An antibody Fv against a carrier domain-containing protein

The binder covers a mixed surface of helices and loops on a carrier domain-containing protein from unclassified Candidatus Omnitrophota, where acidic side chains lie among valine, leucine and phenylalanine residues. All structures and binding effects described here are computed, and none has been measured.

Target: MDKRERILKVIYEGIDDYNLDLPETEHIHKALDTVLFDTIDGILDSVGFLTLSTAIEKRIAAEFCQAFALFTPDIFSREDKPLRTVGSLVGYLEGKL

Starting Fv: VH: DVQLVESGGGLVQPGGSRKLSCAASGFTFSSYGMHWVRQAPEKGLEWVAYISNGGSRKYYADTVKGRFTISRDNPKNTLFLQMTSLRSEDTAMYYCAREYLIAPLLNNEEPVWGAGTTVTVSS VL: DIQLTQSPASLAVSLGQRVTISCRASESLYAHGLNFLQWYQQKPGQPPKLLIYAASNLASGVPARFSGSGSGTDFSLNIHPVEEDDIAMYFCQQNLQFPYTFGGGTKLEIK

Numbering is sequential along each chain. Binder residues are marked VH or VL, and unmarked residues belong to the target. In the starting design, the first baseline, VH Gly33, VH Tyr50 and VH Asn53 hydrogen-bond to Asp45. CDR-H3 reaches from Ser46 to Phe49 and Phe76, while CDR-L1 lies over Leu50 and Phe71.

The first variant has, in VH, methionine in place of Tyr50, tyrosine in place of Ser52 and lysine in place of Leu105. Against the baseline, it loses on predicted affinity. VH Met50 still meets Val47 but gives up the hydrogen bond to Asp45, and VH Lys105 leaves Phe76. New contacts from VH Tyr52 to Tyr18, Val47, Gly48 and Thr51 apparently do not compensate.

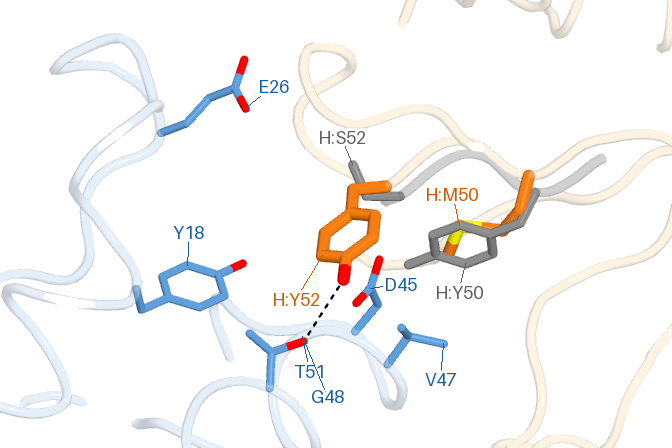
VH Tyr52 and VH Met50 near Asp45, Val47 and Thr51, with old side chains gray, new ones orange and target residues blue. The close-ups each come from a single predicted structure, whose polar contacts are dashed; some don't hold up in repeat predictions, and the text doesn't count them.

The binder bearing aspartate in place of VH Gly33, lysine in place of VH Leu105 and arginine in place of VL Tyr100 is predicted to engage the target far less tightly. VH Asp33 hydrogen-bonds to Ser46 but presses against Asp45, plausibly repelling it. The binder shifts, VH Tyr50 and VH Asn53 lose their bonds to Asp45, and the lysine again misses Phe76.

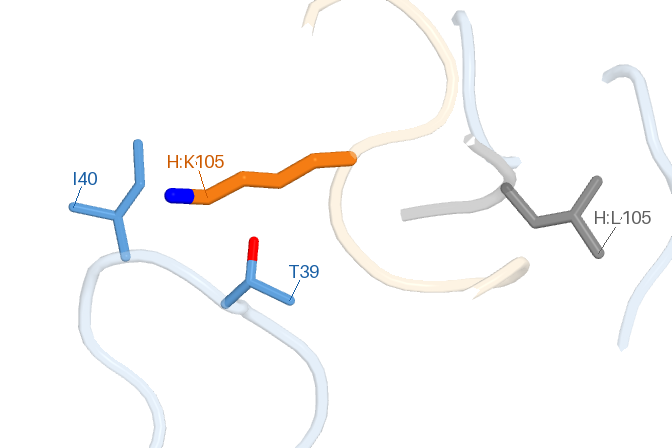
Lysine in place of VH Leu105 near Thr39 and Ile40, with the baseline overlaid on the variant's pose.

With leucine in place of VH Gly33, glutamate in place of VH Arg57 and leucine in place of VL Phe98, the modelled hold is far weaker. The original residues contact Asp45, Tyr18 and Leu22, and Val47, respectively. The variant cannot be placed reliably, so its contacts offer no explanation.

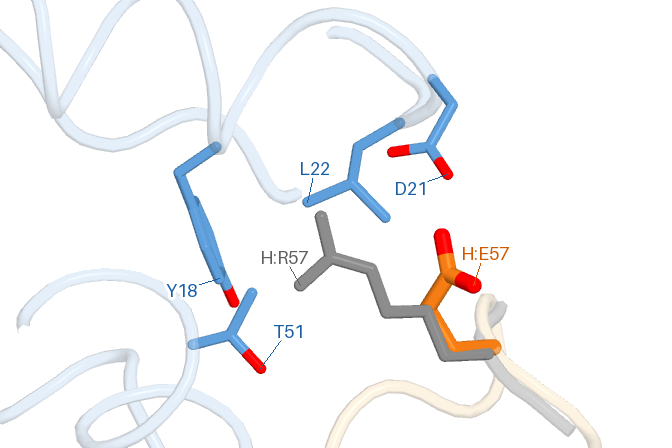
Glutamate in place of VH Arg57, overlaid on the baseline pose near Tyr18, Asp21 and Leu22.

Lysine in place of VH Ser56, phenylalanine in place of VH Ile102 and aspartate in place of VL His32 greatly loosen the predicted grip. The binding geometry is again uncertain. Since VL His32 hydrogen-bonds to Thr54 and Glu57 in the baseline, repulsion between the aspartate and Glu57 is one possible cause.

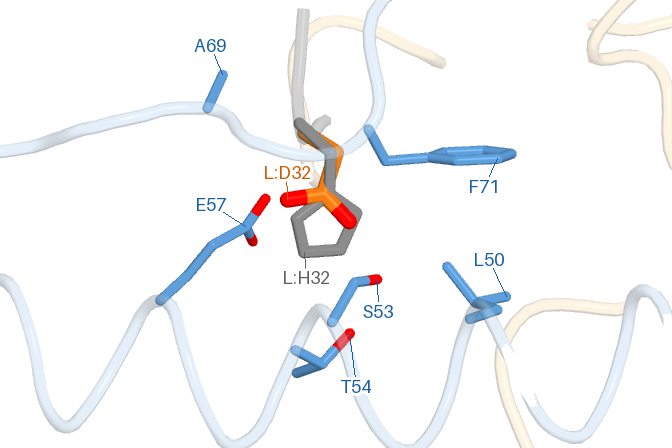
Aspartate in place of VL His32, with Leu50, Thr54, Glu57 and Phe71.

A variant with isoleucine in place of both VH Tyr50 and VL His32, and glutamine in place of VH Asn108, roughly ties on predicted affinity and is not kept. Asp45 loses its bonds from VH positions 33 and 50. However, VL Ile32 lies against Phe49, Ser53, Thr54, Glu57 and Phe71, bonding backbone to backbone with Phe71, and VL Leu34 and VL Tyr53 reach Phe76. These gains may offset the losses.

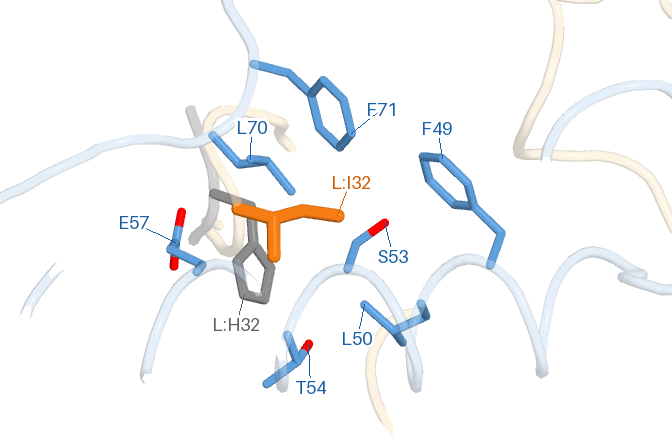
Isoleucine in place of VL His32, with Phe49, Ser53, Thr54, Glu57 and Phe71.

The binder with serine in place of VH Tyr32, methionine in place of VH Asn107 and arginine in place of VL Leu34 is expected to engage less tightly. Neither VH position makes much contact before or after. VL Leu34 rests on Phe71, which the arginine only grazes, suggesting a cost in hydrophobic packing.

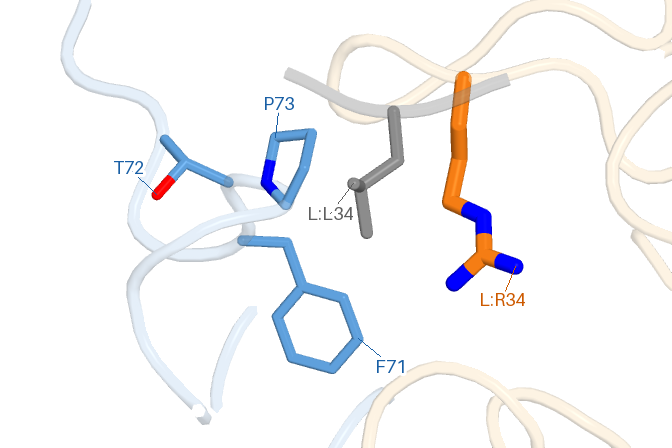
Arginine in place of VL Leu34, with Phe71, Thr72 and Pro73.

When VH carries glycine in place of Ser56, phenylalanine in place of Leu101 and proline in place of Ala103, the computed hold is stronger, and this becomes the baseline. The contacts do not explain the gain. VH Gly56 bonds to Glu26 through its backbone but leaves Pro23, VH Phe101 loses Val47, and VH Pro103 only brushes Phe71 and Phe76. Glycine and proline may instead favor useful loop shapes.

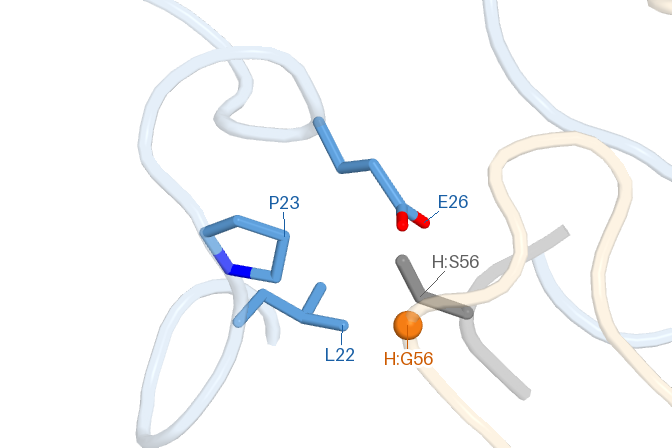
Glycine in place of VH Ser56, with Leu22, Pro23 and Glu26.

With histidine in place of VH Pro104, proline in place of VH Leu106 and lysine in place of VL Gln97, the predicted grip tightens. Where VH Pro104 hardly reaches Phe76, the histidine ring nestles against Phe71, Thr72, Pro73 and Phe76. VH Pro106 exchanges contacts with Thr39 and Phe49 for Phe76, while VL Lys97 makes no lasting contact. Fuller coverage of this largely nonpolar patch probably helps, although no change is isolated. All three join the baseline.

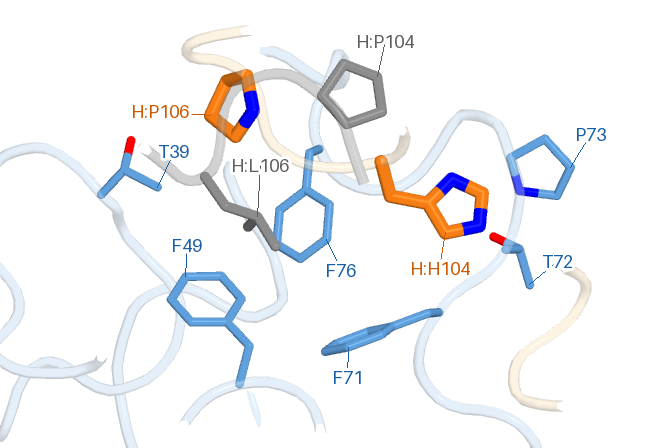
VH His104 and VH Pro106 as replacements near Phe71, Thr72, Pro73 and Phe76.

Asparagine in place of VH Tyr50, lysine in place of VH Gly54 and valine in place of VL His32 render the modelled binder less sticky. The short asparagine engages neither Asp45 nor Val47. The valine retains Leu50 and Phe71, but its side chain cannot hydrogen-bond to Thr54 or Glu57. Contact between VH Lys54 and Glu26 seems insufficient compensation.

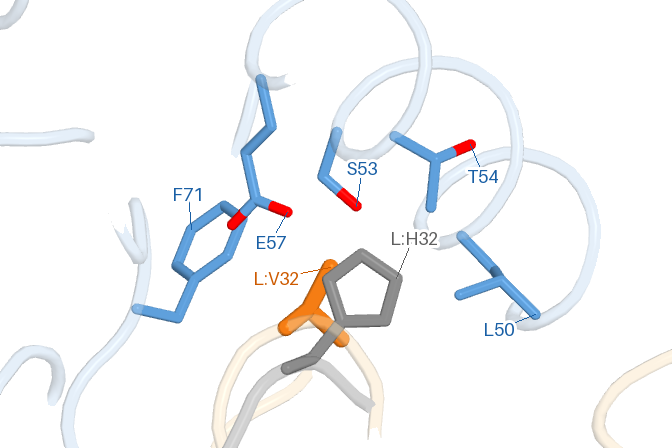
Valine in place of VL His32, with Leu50, Ser53, Thr54, Glu57 and Phe71.

The variant with threonine in place of VH Tyr50, asparagine in place of VL Phe36 and histidine in place of VL Phe98 loses on computed affinity. VL His98 preserves packing against Val47, but VH Thr50 scarcely reaches that residue and drops the Asp45 bond, while VL Asn36 leaves Leu50. The smaller polar side chains probably cover this helix less well than the rings do.

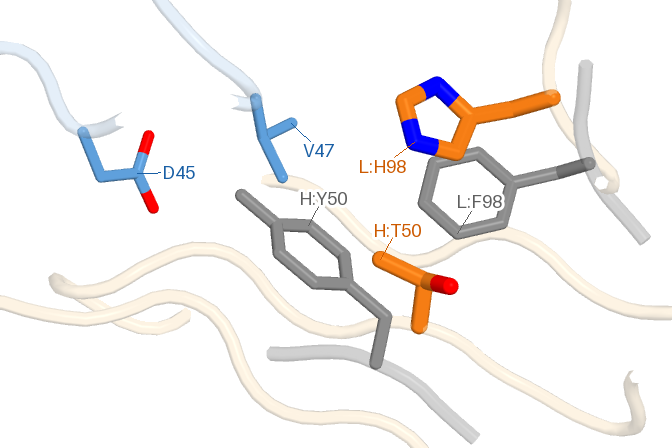
VH Thr50 and VL His98 as replacements near Asp45 and Val47.

The binder whose VH has serine in place of Gly56, isoleucine in place of His104 and methionine in place of Pro106 is predicted to engage less tightly. The serine recovers Pro23 and the methionine adds Phe37, but the isoleucine makes no stable contact. Losing the histidine's coverage from Phe71 to Phe76 may outweigh those additions.

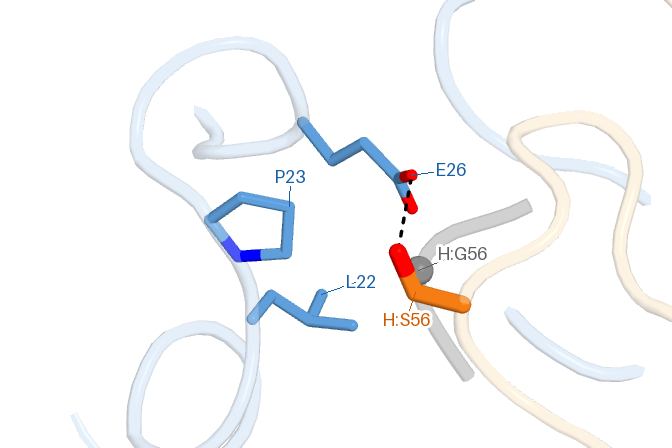
Serine in place of VH Gly56, with Leu22, Pro23 and Glu26.

With serine in place of VH Gly56 and leucine in place of both VH His104 and VH Pro106, the modelled hold is far weaker. Both leucines touch Phe76, and VH Leu106 adds Phe37, but VH Leu104 misses Phe71, Thr72 and Pro73. Hydrophobicity alone appears to be a poor substitute for the shape of this loop.

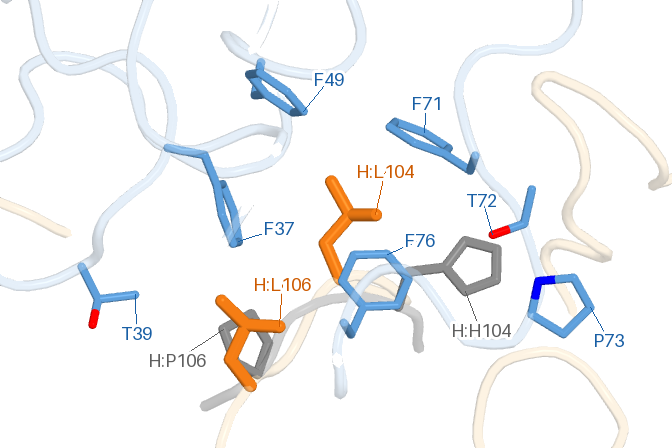
Leucines in place of VH His104 and VH Pro106, with Phe37, Phe71, Pro73 and Phe76.

Histidine in place of VH Gly55, leucine in place of VH Pro106 and asparagine in place of VL His32 sharply loosen the computed grip. VH position 55 stays peripheral. VL Asn32 bonds to Ser53 and Glu57 but lacks the ring's packing against Leu50, Thr54 and Phe71. VH Leu106 keeps Phe76, yet the unchanged VH His104 loses Phe71 and Pro73, suggesting that the proline helps position it.

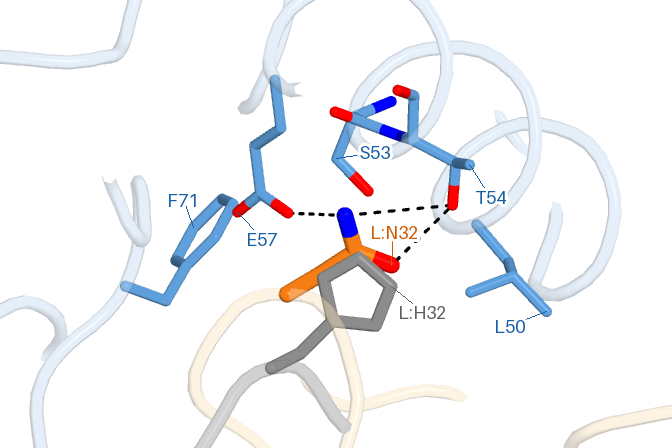
Asparagine in place of VL His32, with Leu50, Ser53, Glu57 and Phe71.

In VH, serine in place of Gly56, leucine in place of His104 and methionine in place of Pro106 are predicted to make the binder much less sticky. The serine regains Pro23 and the methionine keeps Phe76, but the binder settles differently and the leucine moves to Phe37. Loss of the histidine's packing is again a plausible contributor.

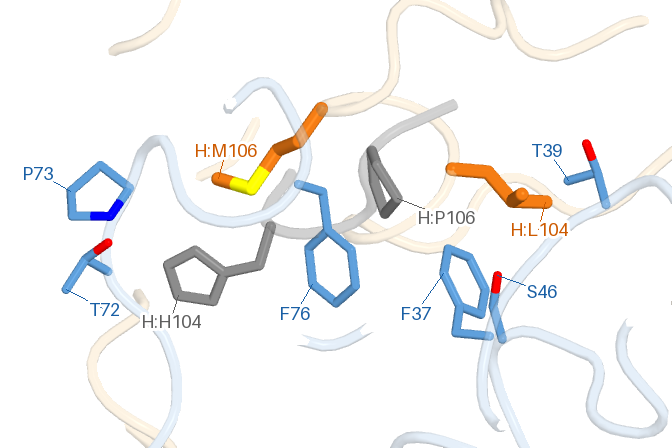
VH Leu104 and VH Met106 near Phe37, Pro73 and Phe76, with the baseline overlaid on the variant's pose.

The variant with aspartate in place of VH Asn107, glycine in place of VL Ala31 and arginine in place of VL Tyr100 wins on predicted affinity and becomes the baseline. Direct contacts explain little: the aspartate and glycine have no persistent partner, and the arginine, like the tyrosine, only skims Val47. VH Ile102 gains Phe76, so the effect may be indirect. The same arginine appears in the earlier variant with VH Asp33, which points to the accompanying changes as the cause of that loss.

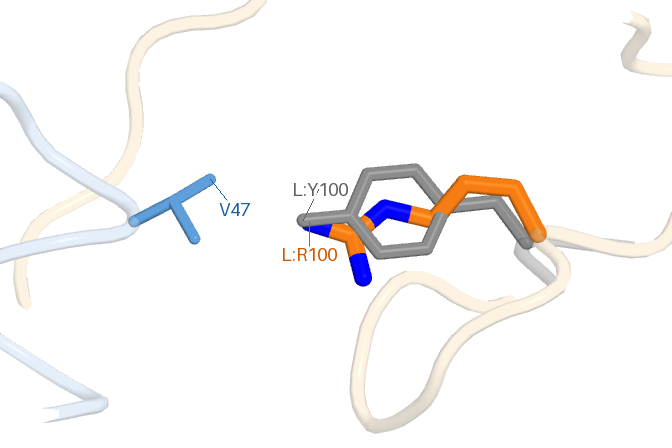
Arginine in place of VL Tyr100, with Val47.

The binder whose VH bears aspartate in place of Gly33, arginine in place of Gly54 and tryptophan in place of Phe101 is expected to engage far less tightly. The arginine meets Glu26, and the tryptophan adds packing against Phe37, Ser46 and Phe49. However, VH Asp33 brings negative charge beside Asp45, the binder shifts, and VH Tyr50 and VH Asn53 lose their bonds to that residue. This recurring disruption implicates the aspartate.

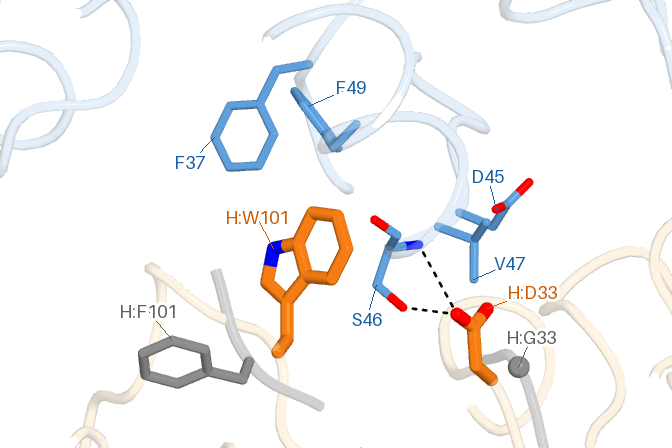
VH Trp101 and VH Asp33 as replacements near Phe37, Asp45, Ser46 and Phe49.

The best design overall therefore carries Gly56, Phe101, Pro103, His104, Pro106 and Asp107 in VH, and Gly31, Lys97 and Arg100 in VL. Its predicted binding is far better than that of the starting design, and its interface is modelled with confidence.

Final Fv: VH: DVQLVESGGGLVQPGGSRKLSCAASGFTFSSYGMHWVRQAPEKGLEWVAYISNGGGRKYYADTVKGRFTISRDNPKNTLFLQMTSLRSEDTAMYYCAREYFIPHLPDNEEPVWGAGTTVTVSS VL: DIQLTQSPASLAVSLGQRVTISCRASESLYGHGLNFLQWYQQKPGQPPKLLIYAASNLASGVPARFSGSGSGTDFSLNIHPVEEDDIAMYFCQQNLKFPRTFGGGTKLEIK

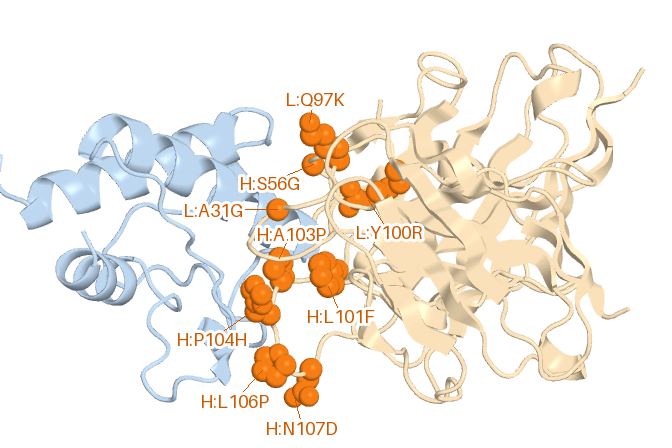
The final complex, with the target pale blue, the binder pale orange and side chains that differ from the start as orange spheres.

On this target, the predictions favor uncharged hydrogen-bond donors around Asp45, supplied by the backbones of VH Gly33 and VH Asn53 and the hydroxyl of VH Tyr50. Alongside them, VH Gly56 bonds to Glu26 and VH Arg57 to the backbone of Tyr18. Rings suit the adjoining helix, with VH Tyr50 and VL Phe98 on Val47 and VL His32 and VL Phe36 on Leu50, although isoleucines at VH 50 and VL 32 are tolerated together. The patch formed by Phe49, Phe71 and Phe76 favors a nonpolar, proline-braced CDR-H3, in which VH Ile102, VH Pro103 and VH Leu105 supply packing and VH His104 covers Phe71 to Pro73.

The predictions disfavor aspartate or leucine at VH 33, small polar residues in place of the interface rings, positive charges at VH 105 or VL 34, and aliphatic replacements for VH His104 and VH Pro106. Because the changes come in groups, each of these preferences remains an inference.